A helical minibinder against a DNA replication protein

We start with a helical minibinder of 94 residues, which sits with its first, third and fourth helices against a DNA replication protein. Every structure here is a computed model, and the effect of each mutation is inferred from those models rather than measured.

The starting design is: MSLEELLKEALKEVRELAKNFAKIYAKVFGLSKEEQEKFVKEFLKEVDKIAEKRVKEKPPKTKEELKELARDLKNHFGSGALQLEFFDRFKEKQ

The target, possibly one domain of the full protein, is: MEQLTRKERLVLGLIPAGCKQAVHKRRLAELTGLSEREAREIIYHLVVEHGLPIGSSTEPGTGGYFIITSAEDMEIATRHLRPRAVKIFKRARALERIAQTMFDKHFKLVLDK

Backbone model:
């Protein structure tokens, strides 16, 4: 049985419901005394490990967090996540293939000698 | 459908969403299975009270006002602040 940490409870209490009420990432960090990275990691954990439906606005350079309470909220929270994940995966796969071809063979020959 | 009938349907939808949030939050708070059932049951009593009070204070006169009322209630019951406050009270009683 997992319970919320003190930091998770603090972050959760500041996330409003509905996309129009979203709290900006910088504001959330200021209010909690956490870095933006720490707050983002806590929100990730709340979503992935605890199943809480927290979405975010995805405008470049700005973002806000909100509890998803409508179909509109859900669409806003998810409309670009899948394309972004695909791009990240494709880049990772490409680098893995490059490493397999160039460095495994090349490094093996150099190091074995 | 009359506005009154639409209000009843909207409040039913609000209640179903609130129930789903209560189930999620009960798990988030780490409650035992038995406590989760109690938490949801008690939260829905609070939902009914709050919804009744809100409708009495400013009954919706138009479909637009009804939509706004339903949206505001859904947001209220989904918010972390309300759920944490309710959880604290729930735990104090246990």
């Amino acid at each position: 049985m997992e319970q919320l940490t003190r930091k998770e409870r603090l972050v959760l209490g500041l996330i409003p419901a509905g996309c129009k009420q979203a709290v900006h990432k910088r504001r959330l960090a200021e209010l909690t005394g956490l870095s933006e990275r720490e707050a983002r990691e806590i929100i990730y954990h709340l979503v992935v490990e605890h199943g809480l439906p927290i979405g975010s606005s995805t405008e470049p350079g700005t973002g806000g967090y909100f509890i998803i309470t409508s179909a509109e909220d859900m669409e806003i929270a998810t409309r670009h996540l899948r394309p972004r994940a695909v791009k990240i995966f494709k880049r990772a796969r490409a680098l893995e293939r490059i490493a397999q071809t160039m460095f495994d063979k090349h490094f093996k020959l150099v190091l074995d000698k | 459908m009359s506005l009154e009938e639409l209000l009843k349907e909207a409040l039913k939808e609000v209640r179903e969403l609130a129930k789903n949030f209560a189930k999620i939050y009960a798990k988030v708070f780490g409650l035992s299975k038995e406590e989760q059932e109690k938490f949801v049951k008690e939260f829905l009593k609070e939902v009914d009270k709050i919804a009744e009070k809100r409708v009495k204070e400013k009954p919706p006169k138009t479909k637009e006002e009804l939509k706004e009322l339903a949206r505001d209630l859904k947001n209220h019951f989904g918010s972390g602040a309300l759920q944490l406050e309710f959880f604290d009270r729930f735990k104090e009683k246990q």

Along the binder's first helix, Leu17, Phe21, Ile24, Tyr25, Val28 and Phe29 cover a mostly hydrophobic surface formed by target Leu4, Leu12, His50, Leu52, Pro53, Ile67 and Thr69. On the third helix, Asn75 rests against target Ala17 and hydrogen-bonds to target Thr69, while Arg71 lies near the like charge of target Lys20. On the fourth, Leu84 meets target Arg9 and Leu12, and Asp88 forms a salt bridge with that same arginine. Each step mutates the best design so far, which we call the incumbent.

The first step, Ile24Ser, is predicted to weaken binding. The binder's isoleucine lies against target Leu52, whereas serine only grazes that residue and neighboring Gly51. A small polar side chain is probably poor cover for this nonpolar spot, and we keep the isoleucine.

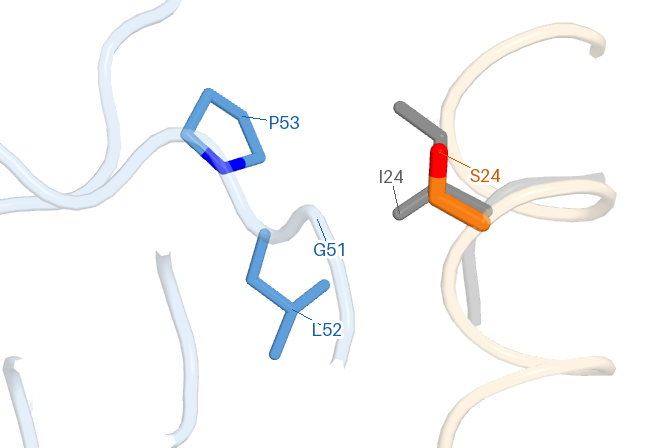
Ile24Ser, with the old side chain in gray, the new one in orange, and target Gly51, Leu52 and Pro53 in blue. These views use one predicted model apiece and draw its polar contacts as dashes; some don't hold up in repeat predictions, and the text doesn't count them.

Next comes Phe87Tyr, which leaves the modelled interface essentially unchanged. Either ring, projecting from the fourth helix, just brushes target Arg9, so the added hydroxyl seems to have little to do. The starting design remains the incumbent.

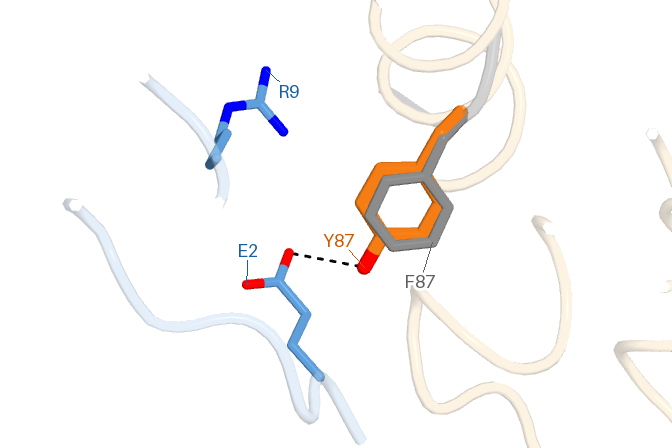
Phe87Tyr beside target Glu2 and Arg9.

Leu31Ile+Asp88Leu is disfavored by the calculation. Binder position 31, in a loop, gives up a faint contact with target Met1. At position 88, leucine cannot form the salt bridge to target Arg9 and finds no other steady partner. Losing the charge pair is the likelier cost, although this step cannot separate the mutations. Neither is kept.

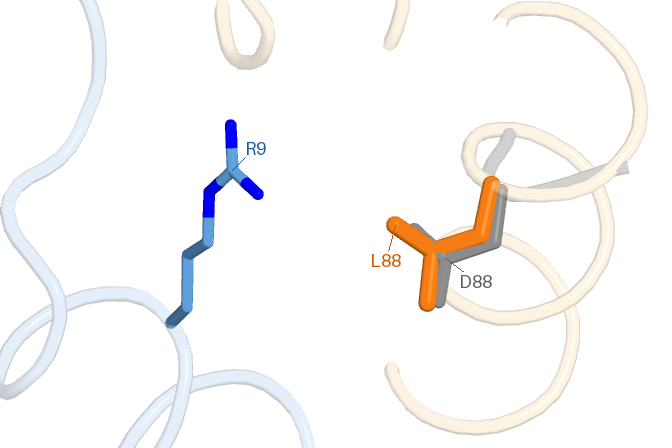
Asp88Leu shown with target Arg9.

With Val28Ala, the modelled interface improves. Valine on the first helix contacts target Leu4, His50 and Leu52; alanine lets go of Leu4 but still sits against the others. The contacts alone do not explain the gain, though a smaller side chain may let the helix settle more comfortably, and alanine generally suits a helix better than valine does. The Ala28 design becomes the incumbent.

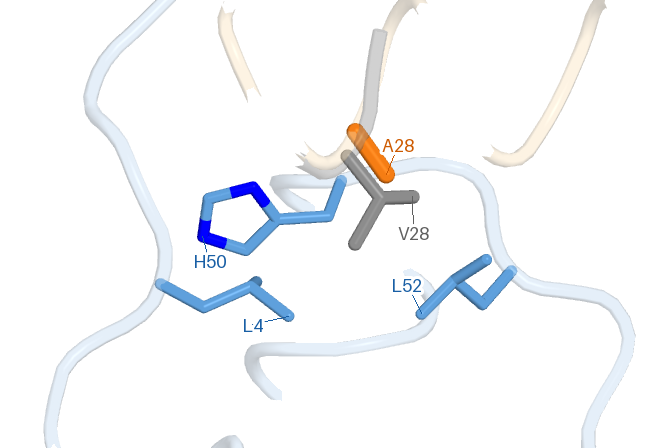
Val28Ala among target Leu4, His50 and Leu52.

Leu84Trp, made on that background, is strongly disfavored. The binder's leucine fits against target Arg9 and Leu12. Tryptophan stays on Arg9, hydrogen-bonds to its backbone and reaches target Leu4, but no longer rests on Leu12. The large ring probably fits this space poorly, and its new contacts do not compensate. Leu84 stays.

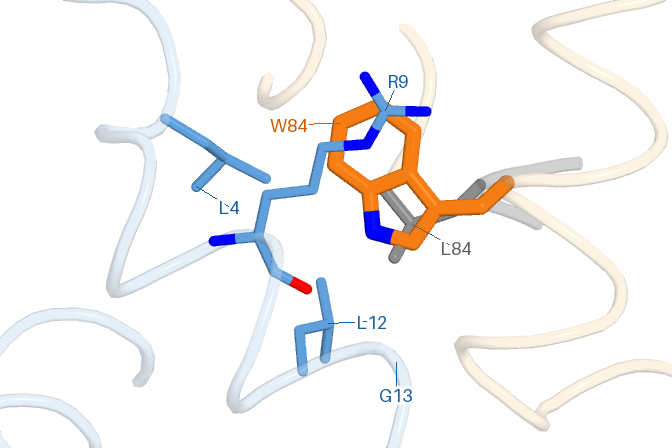
Leu84Trp with target Leu4, Arg9, Leu12 and Gly13.

At the next step, Tyr25Val, the modelled interface deteriorates sharply. Tyrosine spans target Leu12 and Leu52, while valine scarcely reaches Leu52. The effects also spread. Binder Ala28 leaves target Leu52 for Leu4, where it makes a backbone hydrogen bond, and binder Phe29 picks up target Arg9. Meanwhile, binder Phe21 comes off target Thr69, and the Asp88 salt bridge breaks. This suggests that the tyrosine helps position the whole binder, and we retain it.

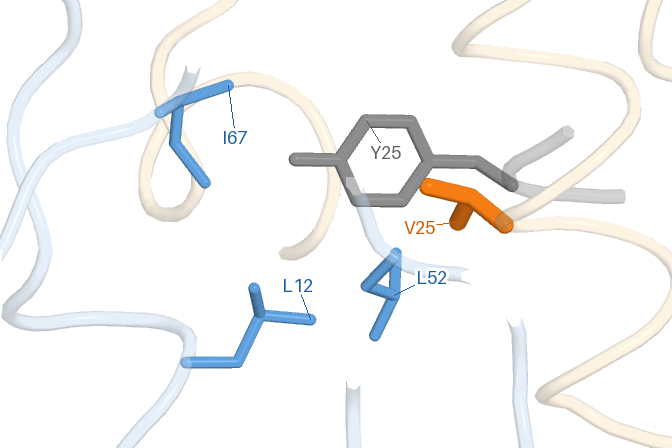
Tyr25Val facing target Leu12, Leu52 and Ile67.

Phe87Tyr now returns in the Ala28 design, and the prediction hardly moves. The tyrosine skims target Gln3 as well as Arg9, and a hydrogen bond appears between the backbone of binder Ala28 and target His50. These differences bring no clear advantage, so the incumbent keeps Phe87.

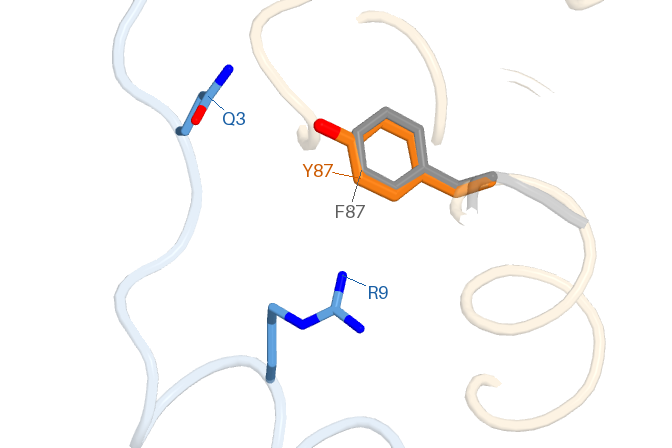
Phe87Tyr near target Gln3 and Arg9.

The calculation disfavors the following pair, Ile24Ser+His76Phe. Serine again trades solid contact with target Leu52 for glancing ones, here with His50, Gly51 and Leu52. Binder position 76, on the third helix, has no lasting contact with the target as either residue. Since Ile24Ser was disfavored alone, it could well account for the result. Both mutations are dropped.

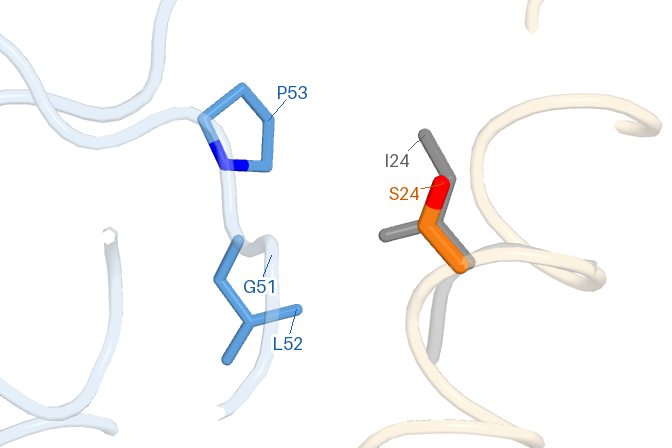
Ile24Ser alongside target Gly51, Leu52 and Pro53.

Phe29Leu is predicted to weaken binding. Leucine preserves the phenylalanine's contact with target Leu4 and adds target Arg9, but its binder neighbor Ala28 shifts from target Leu52 to Leu4. We saw that shift with Tyr25Val too, so the aromatic ring may help keep the first helix in register. Phe29 is retained.

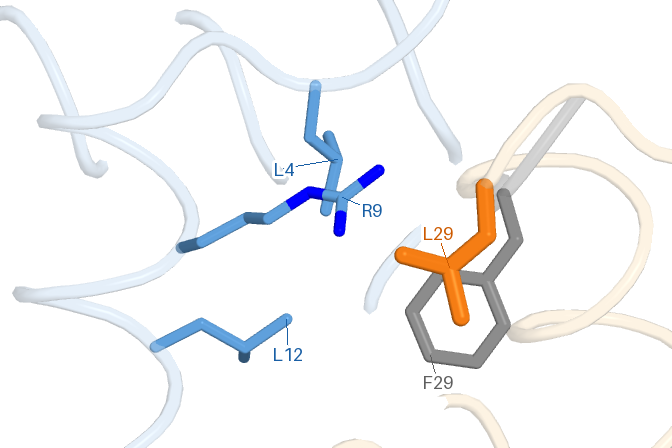
Phe29Leu with target Leu4, Arg9 and Leu12.

Under Leu17Val+Ile24Ser, the modelled interface deteriorates badly. Binder Leu17 touches target Thr69 only lightly in the incumbent, and valine loses even that, while Ser24 once more makes little contact with target Leu52. The loss is larger than in the earlier steps with Ser24, perhaps because shortening both side chains leaves this helix with too little support. The incumbent stands.

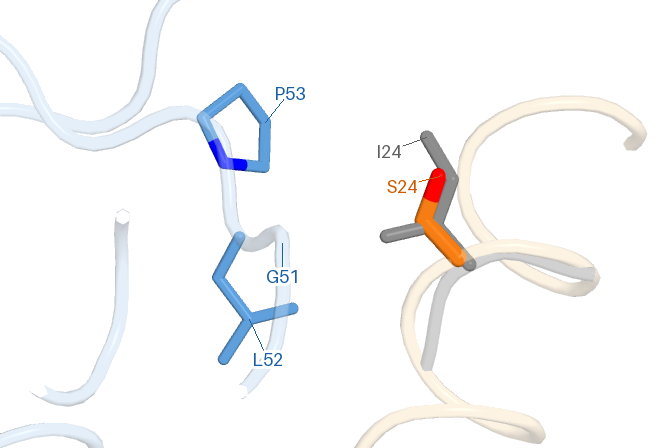
The Ile24Ser mutation of this pair, with target Gly51, Leu52 and Pro53.

Lys74Arg+Gly80Ile is heavily disfavored by the calculation. In the incumbent, binder Lys74 just reaches target Thr69, and Gly80, on the fourth helix, lies close to target Leu12, Gly13, Ile15 and Ile67. The variant cannot be placed reliably, so we have no new contacts to read. Lysine to arginine is conservative, which makes crowding by the isoleucine the more plausible cause, though it is not tested alone. We discard the pair.

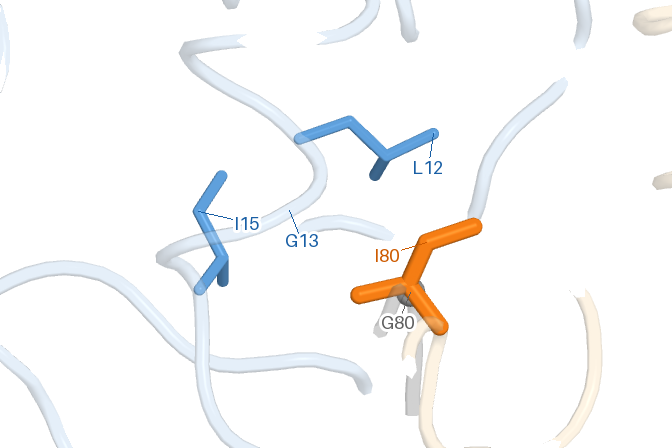
Gly80Ile and target Leu12, Gly13 and Ile15.

Leu17Val+Phe21Leu is predicted to strengthen binding. Binder position 17 keeps its light touch on target Thr69. At position 21, the ring that pressed on target Pro53, Ile67 and Thr69 gives way to a leucine that only brushes those residues and Ile68. Elsewhere, binder Ile24 gains contact with target Pro53, and binder Gly80 forms a backbone-to-backbone hydrogen bond with target Ile15. Less bulk may let the binder seat more closely. Notice that Leu17Val was also part of a strongly disfavored pair, so the credit here belongs to the combination. Both mutations pass into the new incumbent.

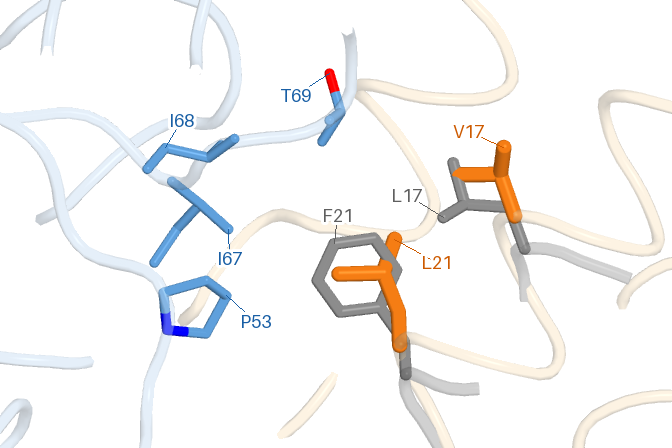
Leu17Val+Phe21Leu opposite target Pro53, Ile67, Ile68 and Thr69.

From there, Leu21Glu+Ile24Val is predicted to weaken binding greatly. The incumbent's Leu21 lies near target Pro53 and Ile67, and its Ile24 covers target Leu52 and Pro53; the variant has no trustworthy docked arrangement. Bringing a charge to this nonpolar patch while trimming the hydrophobic residue beside it is probably too costly. Neither mutation is carried forward.

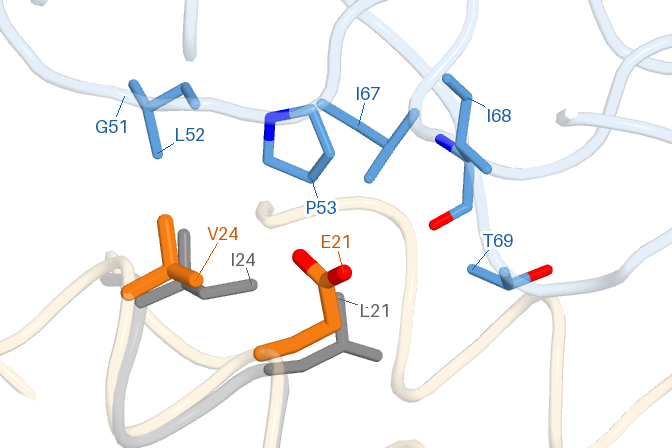
Leu21Glu+Ile24Val laid onto the earlier design's pose, with target Gly51, Leu52, Pro53, Ile67, Ile68 and Thr69.

With Val17Leu+Asn75Gly, the modelled interface deteriorates. The restored leucine sits more firmly on target Thr69 than valine did, but glycine loses the asparagine's hydrogen bond to that threonine and most of its contact with target Ala17. Glycine also tends to destabilize helices. The loss of Asn75 is a reasonable explanation, although position 17 may contribute, and the incumbent is unchanged.

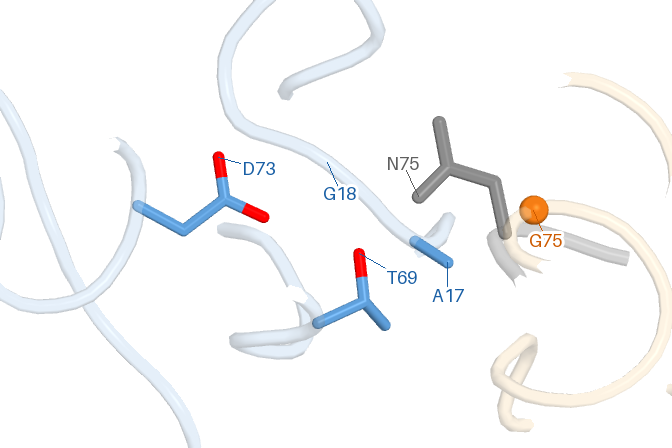
Asn75Gly near target Ala17, Gly18, Thr69 and Asp73.

The calculation strongly disfavors Gly80Leu+Ala81Lys. Before the change, binder Gly80 makes its backbone hydrogen bond to target Ile15, and Ala81 grazes target Leu12 and Gly13. Afterward, the binder's position is uncertain. As with the earlier pair that enlarged Gly80, the fourth helix seems to pass too near the target to take more bulk, though the lysine could also be responsible. We keep both small residues.

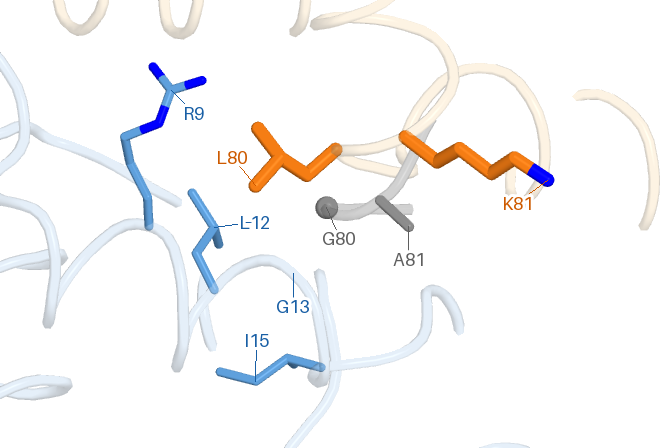
Gly80Leu+Ala81Lys with target Arg9, Leu12, Gly13 and Ile15.

The reversion Ala28Val is predicted to weaken binding. Valine regains target Leu4 and still contacts His50 and Leu52, but the hydrogen bond from the binder's backbone to target His50 disappears. Alanine is thus favored over valine in two backgrounds, plausibly because it lets the backbone approach more closely. Ala28 remains.

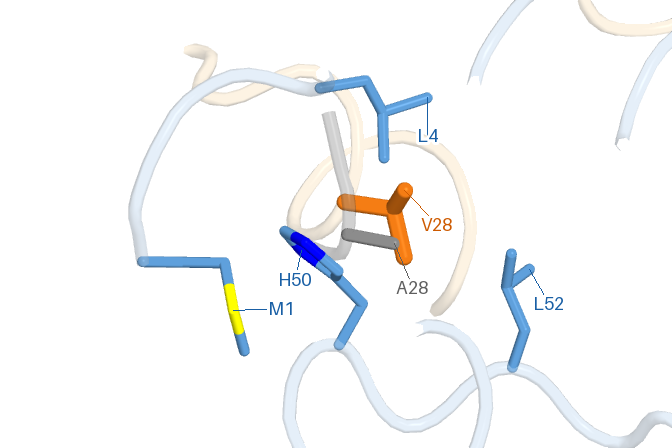
Ala28Val among target Met1, Leu4, His50 and Leu52.

Tyr25Lys makes the modelled interface deteriorate severely. With the ring that bridged target Leu12 and Leu52 gone, the model finds no convincing placement for the binder. A flexible, charged lysine, like the short valine before it, presumably cannot supply the broad surface those leucines call for. The tyrosine stays.

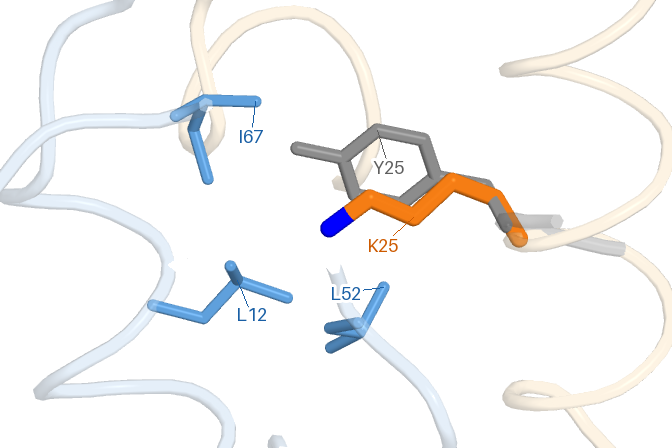
Tyr25Lys laid onto the earlier design's pose, with target Leu12, Leu52 and Ile67.

The best design overall therefore carries Leu17Val+Phe21Leu+Val28Ala. The calculation favors it over the start by a wide margin and models its interface with confidence, even though every retained mutation makes a side chain smaller.

Its sequence is: MSLEELLKEALKEVREVAKNLAKIYAKAFGLSKEEQEKFVKEFLKEVDKIAEKRVKEKPPKTKEELKELARDLKNHFGSGALQLEFFDRFKEKQ

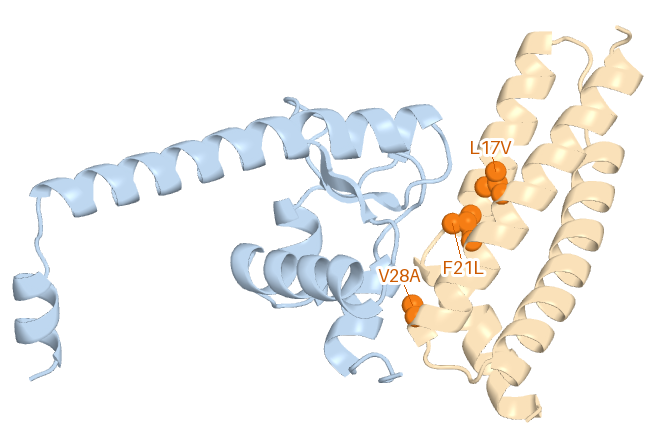
The whole final complex, with the target in pale blue, the binder in pale orange, and side chains that differ from the start as orange spheres.

So what does this target want from a binder? On the first helix, the predictions favor a hydrophobic face: Ile24 over target Leu52 and Pro53, the aromatic Tyr25 across target Leu12 and Leu52, and Phe29 on target Leu4. Binder Lys27 also meets target Met1, though that position is untested. Around these contacts, the predictions favor modest size, with valine and leucine together at binder positions 17 and 21, and alanine at 28, where the backbone hydrogen-bonds to target His50.

On the other helices, they favor leucine over tryptophan at binder position 84, against target Arg9 and Leu12. With evidence only from paired mutations, they also favor Asn75 as a hydrogen-bond partner for target Thr69, a negative charge at 88 opposite target Arg9, and the small Gly80 and Ala81 where the binder runs past target Leu12, Gly13 and Ile15.

The changes to avoid, by these predictions, are small polar or charged residues in the middle of the hydrophobic face, loss of the rings at binder positions 25 and 29, and added bulk where the binder's backbone comes close to the target.